The target is Fe2+ transport system protein A, a small bacterial protein associated with ferrous iron uptake. Its binding site combines an exposed strand, neighbouring loops and a helical surface.

Target sequence: MNLSEGNIHGKYCVISMDLAFQTQRRLQALGMTLDTEIEILHKKHNGTLAINLRGTRFALGKNISEHIEVVPCQKK

Starting design, a 76-residue minibinder: QKFNFSFYLFSDNAEDGFQVMIDYYRSLGFDITGEYYKKDNKEIFSIYYKGKVVKAKIKKNEPAKEIDAKVKLEIQ

Backbone model:
């Protein structure tokens, strides 16, 4: 599933990204890497997301979030 | 008393990204609203806390086809 399909309060783990090279590098440098947990804090009707990633807030347009592949985070 | 809210903005629509974060802070109970517009080749985010203007610092990262910015809100 992609991150844009997530629900408010949902926690998702990053498995891959398919974004423009420089955008992907920026997000990775800011901590969005493999197995990183993302919590969705708020969601606009048009798919724009407010997220939390390790205490840092991001606003992600749908043009970004639809290209971030995630799974619901699982605990052992 | 001074509060700092910060977030990264990655989107092809700055207004929606800005507004989703304002909406998130409103959902937490903050009396905060926001306006976005372009003027003089600048994107301007005007933020009001309890009806008073709050300074927002926006640092854009280059090169950006998409918006890649850090936003800081200082609330007194």
């Amino acid at each position: 599933m992609n991150l844009s399909e997530g629900n408010i309060h949902g926690k998702y783990c990053v498995i891959s990204m398919d974004l423009a090279f420089q955008t992907q590098r920026r997000l990775q440098a800011l901590g969005m890497t493999l197995d990183t947990e993302i919590e969705i804090l708020h969601k606009k009707h048009n798919g724009t997301l407010a997220i939390n990633l390790r205490g840092t807030r991001f606003a992600l347009g749908k043009n970004i979030s639809e290209h971030i592949e995630v799974v619901p985070c699982q605990k052992k | 008393q001074k509060f700092n809210f910060s977030f990264y903005l990655f989107s092809d629509n700055a207004e929606d990204g800005f507004q989703v974060m304002i909406d998130y802070y409103r959902s937490l109970g903050f009396d905060i609203t926001g306006e976005y517009y372009k003027k003089d080749n600048k994107e301007i985010f005007s933020i009001y806390y309890k009806g008073k203007v709050v300074k927002a610092k926006i640092k854009k990262n280059e090169p950006a086809k998409e918006i890649d910015a850090k936003v800081k809100l200082e609330i007194q």

All structures and binding effects here are model predictions, and experiments might show something different. Every substitution is made in the binder, and each candidate is compared with the working design, the best so far.

What do Ser11Arg + Gln19Ser do to the starting design?

Prediction: The pair is expected to hurt. Ser19 gains a hydrogen bond to target Lys44, but Arg11 finds no steady partner. Next door, binder Phe10 loses its backbone hydrogen bonds to target Ala59 and Gly61, which suggests that the pairing between binder and target strands loosens.

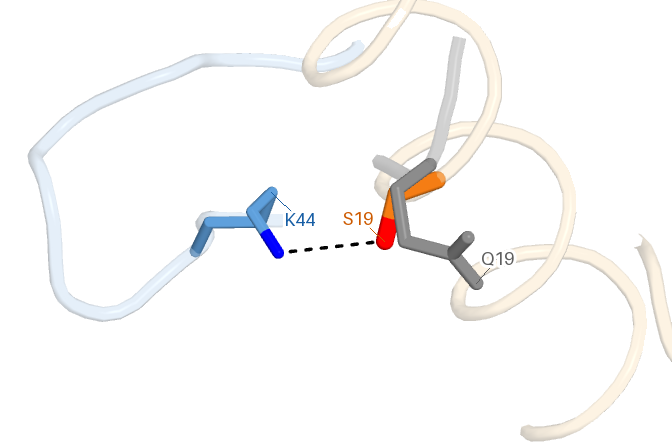
Gln19Ser beside target Lys44, with the old side chain gray, the new one orange and the target blue. These views use one predicted model apiece and draw its polar contacts as dashes; only those that persist from model to model count as bonds in the text.

How does Phe7Arg + Asp12Lys fare?

Prediction: It comes out far behind. Phe7, on the binder's first strand, rests against target Arg57 and Ala59; arginine holds neither and may be repelled by Arg57. In the following loop, Lys12 loses aspartate's backbone hydrogen bond to target Asn63. Binder Tyr8 also loses part of its grip.

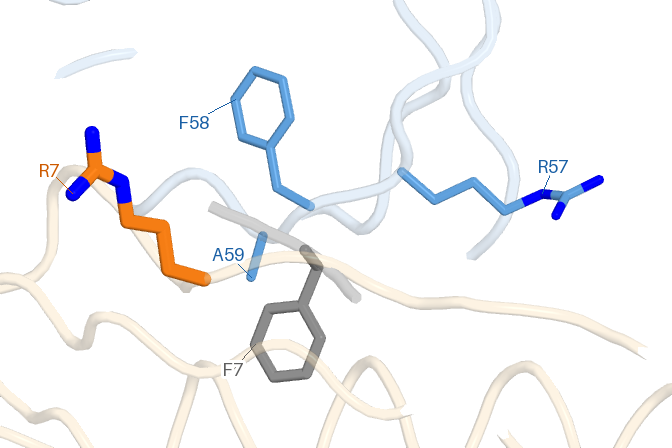
Phe7Arg with target Arg57, Phe58 and Ala59.

What about Tyr8Arg + Glu66Tyr?

Prediction: These are expected to hurt. Arg8 keeps the backbone hydrogen bonds to target Arg57 and Ala59 but loses the ring's contact with target Thr56 and Phe58. Loop residue Tyr66 touches target Thr23 without glutamate's hydrogen bond. Either loss could matter.

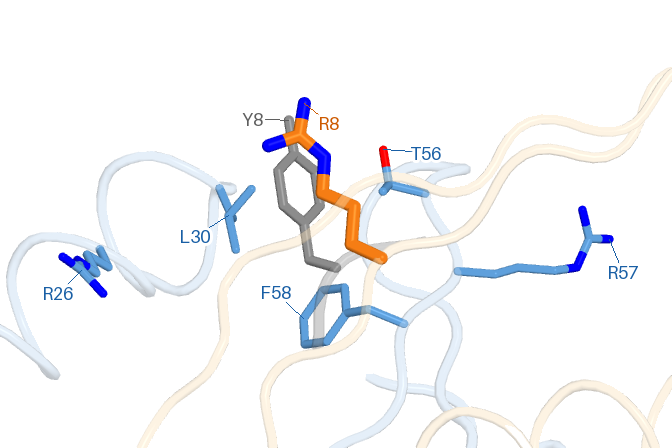
Tyr8Arg with target Leu30, Thr56, Arg57 and Phe58.

Does Pro63Tyr make a difference?

Prediction: It comes out about level, and is not kept. The loop proline lies against target Gln22, while tyrosine has no lasting contact, so that touch appears dispensable.

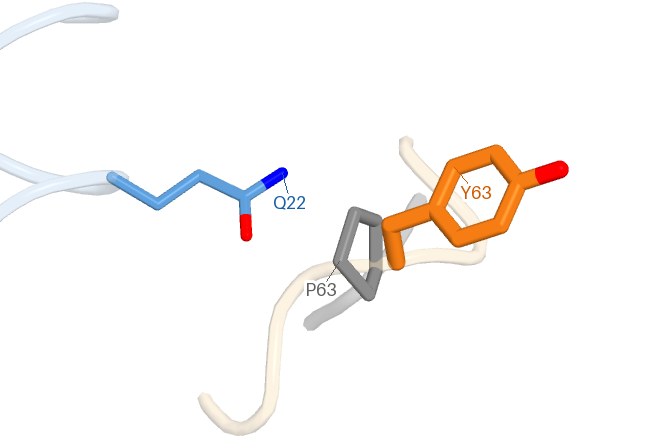
Pro63Tyr near target Gln22.

How does Phe7Leu compare?

Prediction: This candidate falls behind. Leucine is hydrophobic too, yet loses the contacts with target Arg57 and Ala59, and binder Tyr8 loses its backbone hydrogen bond to Arg57. The broad, flat ring probably helps seat the strand.

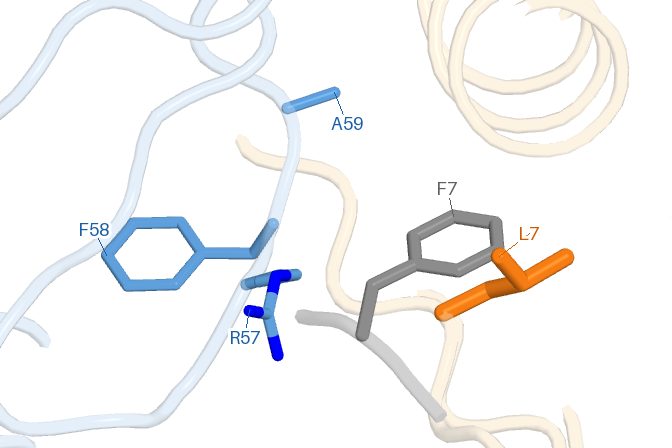
Phe7Leu with target Arg57, Phe58 and Ala59.

What follows from Ser11Asn + Asp16Ala?

Prediction: Together they are expected to hurt. Asn11 adds a hydrogen bond to target Thr48. On the binder's first helix, however, Asp16 lies against target Lys44 and Thr48 and hydrogen-bonds to Asn46, and alanine only grazes them. That loss may outweigh the gain.

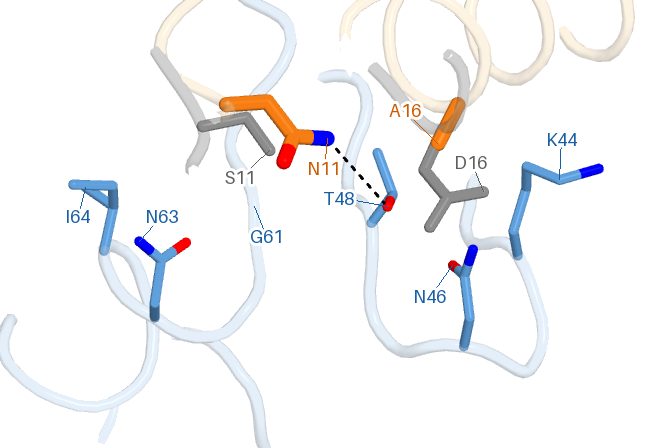
Ser11Asn + Asp16Ala with target Lys44, Asn46, Thr48 and Gly61.

And Phe7Leu + Asp68Glu?

Prediction: The pair comes out behind. Glu68, on the binder's fifth strand, preserves the salt bridge to target Arg26, though with less close packing. Leu7 again lacks a steady contact and, given its showing alone, could account for the result.

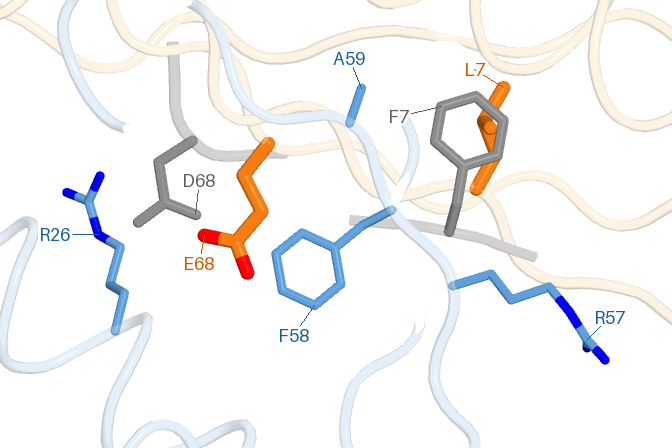
Phe7Leu + Asp68Glu with target Arg26, Arg57, Phe58 and Ala59.

What does Gly17Ala do?

Prediction: It is expected to help, and joins the working design. Both residues only brush target Thr48 and Ala59, though nearby binder Val20 now reaches Ala59 while a few other contacts fade. Alanine favors helices more than glycine does, so it may steady the first helix.

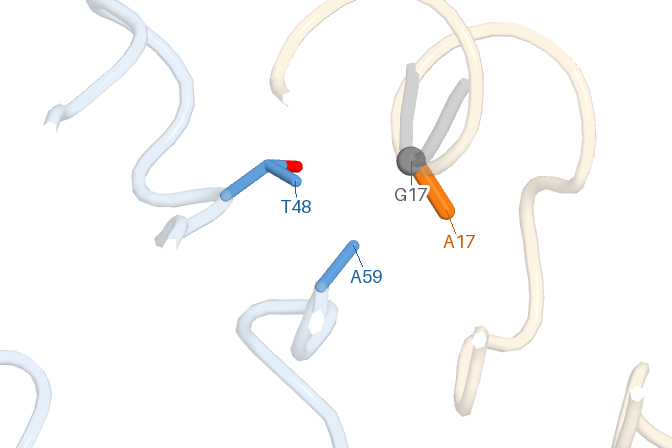
Gly17Ala near target Thr48 and Ala59.

Where does Asp12Glu + Asp16Gly land?

Prediction: It lands behind the working design, which now contains Ala17. Glu12 retains the contacts with target Asn63. Gly16 loses the hydrogen bond to target Asn46 and most contact with Lys44, and may loosen the helix, making it the likelier cause.

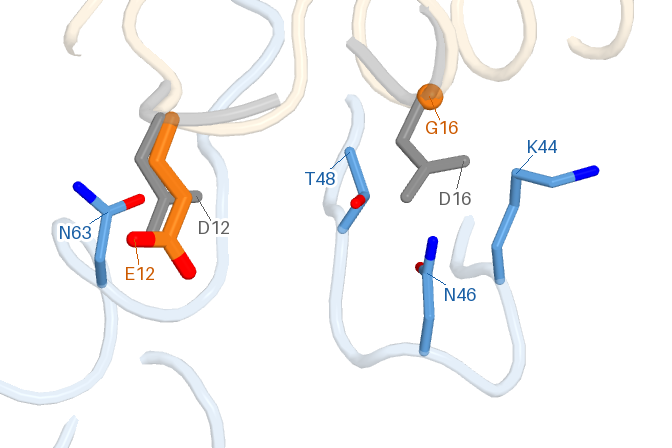
Asp12Glu + Asp16Gly with target Lys44, Asn46, Thr48 and Asn63.

How about Tyr8Arg + Glu35Pro?

Prediction: The combination is expected to hurt. Arg8 keeps its backbone bonds and touches target Leu30 and Phe58, losing Thr56. Position 35 has no steady target contact, but proline could disturb the binder's second strand. The two effects cannot be separated.

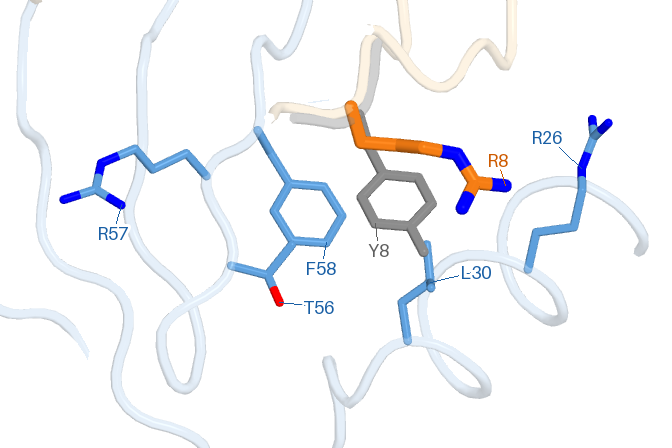
Tyr8Arg with target Leu30, Thr56, Arg57 and Phe58.

What is the effect of Val20Trp + Tyr24Asn?

Prediction: This candidate comes out far behind. Val20 sits on the first helix amid target His42, Lys44, Thr48, Leu49, Ala50 and Ala59. Tryptophan trades Ala59 for Lys43 and may be too bulky here. A turn along, Asn24 keeps target His42 but loses the ring's contact with Leu41.

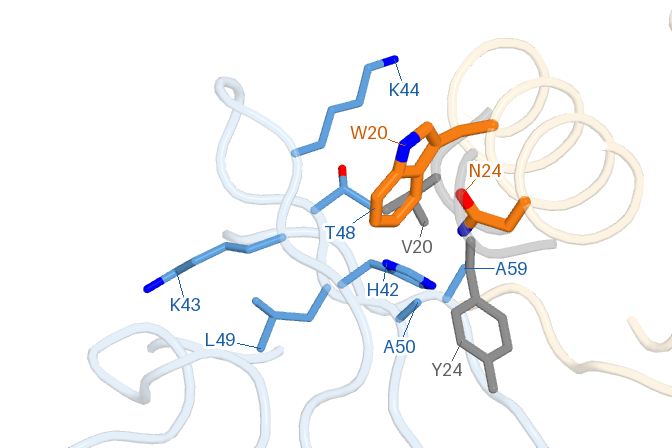
Val20Trp + Tyr24Asn with target His42, Lys44, Thr48, Ala50 and Ala59.

What happens with Asp23Glu + Pro63Tyr?

Prediction: The pair comes out ahead, and both enter the working design. Asp23, on the first helix, hardly reaches target His42 and Lys44; the longer glutamate hydrogen-bonds to His42 and forms a salt bridge with Lys44. Tyr63 has no steady contact and made little difference alone, so Glu23 probably supplies the gain. Binder Phe7 also spreads onto target Ala50, Phe58 and Ala59 as binder Met21 withdraws.

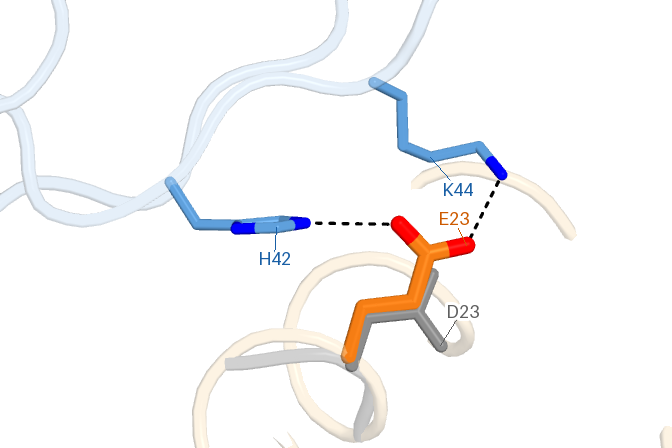
Asp23Glu with target His42 and Lys44.

How does Asp16Glu + Lys65Phe perform?

Prediction: It is expected to hurt. Glu16 still hydrogen-bonds to target Asn46 but no longer nestles against Lys44 and Thr48, so extra length may fit poorly here. Loop position 65 has no stable target contact before or after, though it could still contribute.

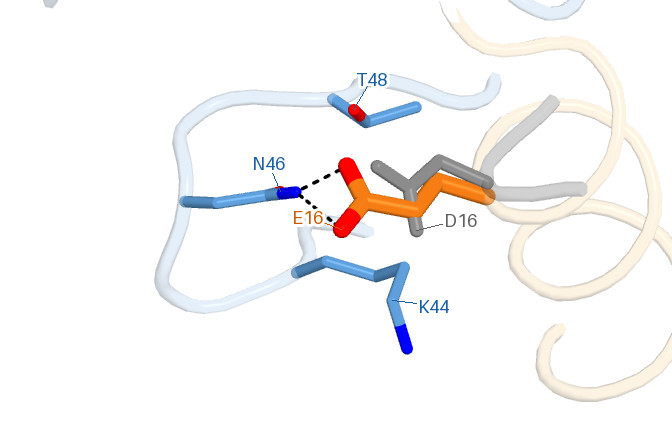
Asp16Glu with target Lys44, Asn46 and Thr48.

What about Ala64Pro?

Prediction: This substitution comes out behind. Alanine makes no steady contact from this loop, and proline merely skims target Gln22. Binder Met21 takes over some of Phe7's contacts, but the interface offers no clear explanation; proline may constrain the loop unfavorably.

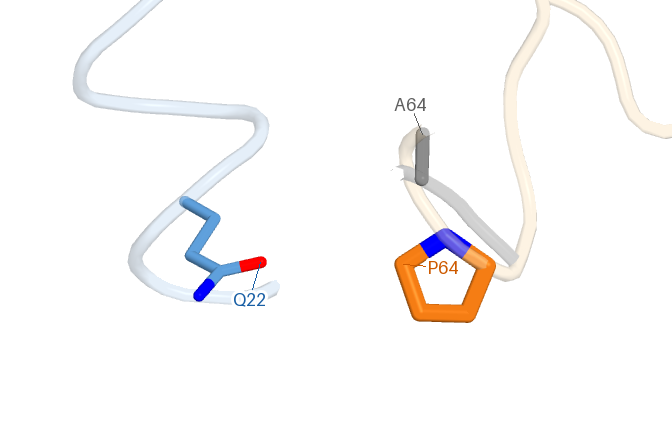
Ala64Pro near target Gln22.

Does Tyr8His change the picture?

Prediction: Little change is expected, and Tyr8 stays. Histidine keeps the backbone bonds and the contacts with target Leu30 and Phe58, giving up only Thr56. A smaller aromatic ring seems sufficient.

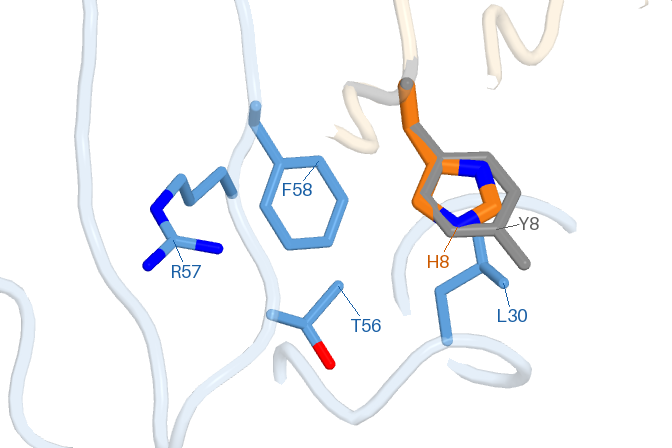
Tyr8His with target Leu30, Thr56, Arg57 and Phe58.

How does Ser6Thr compare?

Prediction: It comes out roughly even, so Ser6 remains. Both residues have only glancing contact with target Arg57 from the first strand. Binder Met21 again takes over contacts from Phe7, so that exchange need not be costly.

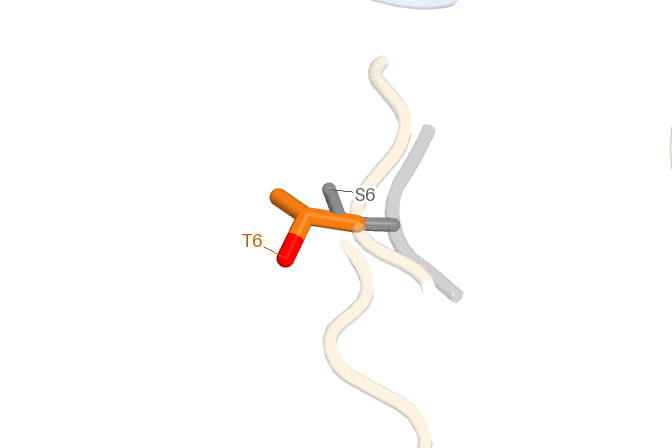
Ser6Thr, with no target residue close enough to be drawn.

What do Tyr24Phe + Asn61Pro bring?

Prediction: They are expected to hurt considerably. Phe24 keeps target Leu41 and His42 and adds Arg57, while Pro61 loses only a faint touch on target Arg26. These contacts do not explain so large a drop. Proline may distort its loop, or the tyrosine hydroxyl may matter.

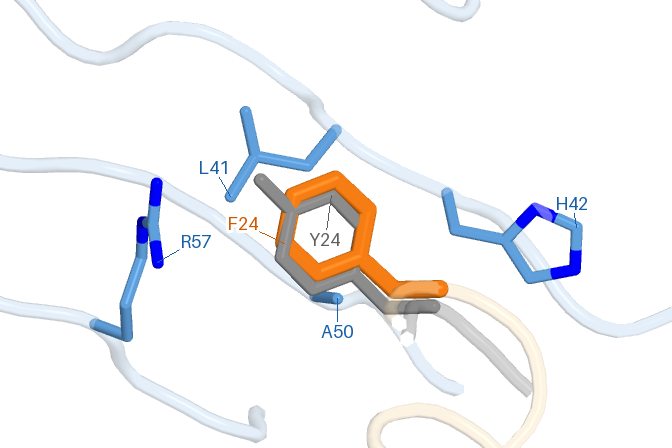
Tyr24Phe with target Leu41, His42, Ala50 and Arg57.

The best design overall carries Gly17Ala + Asp23Glu + Pro63Tyr. It comes out ahead of the start in the prediction, with a confidently modelled interface.

Final sequence: QKFNFSFYLFSDNAEDAFQVMIEYYRSLGFDITGEYYKKDNKEIFSIYYKGKVVKAKIKKNEYAKEIDAKVKLEIQ

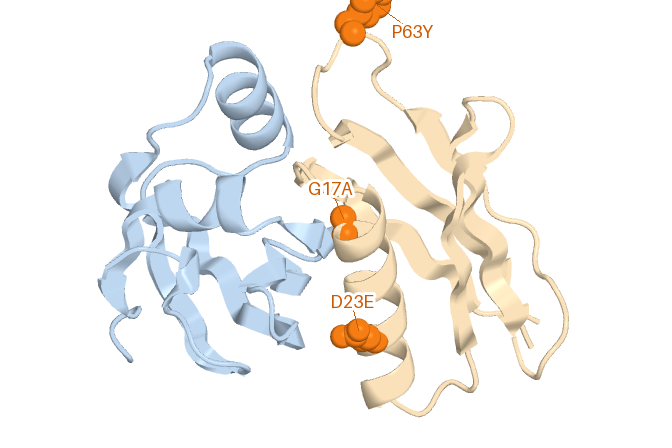
The whole final complex, with the target pale blue, the binder pale orange and the side chains that differ from the start as orange spheres.

The predictions favor a binder strand whose backbone pairs with target Arg57, Ala59 and Gly61, and which presents aromatic side chains. Binder position 7 prefers phenylalanine to leucine, and position 8 accepts tyrosine or histidine. Binder Phe10, never varied, covers the hydrophobic patch of target Leu27, Leu30, Phe58 and Leu60.

On the binder's first helix, they favor alanine at 17 and a glutamate at 23 long enough to reach target His42 and Lys44. Aspartate at 16, compact valine at 20 and tyrosine at 24 are best retained, although each was replaced only alongside another substitution. At the edges, binder Asp12 meets target Asn63, and an acidic side chain at binder position 68 pairs with target Arg26.

The predictions discourage losing the ring at binder position 7 or placing proline at 64. Less certainly, because the evidence comes from pairs, they also discourage new positive charges along the first strand and its following loop, bulk at 20, and proline at 35 or 61.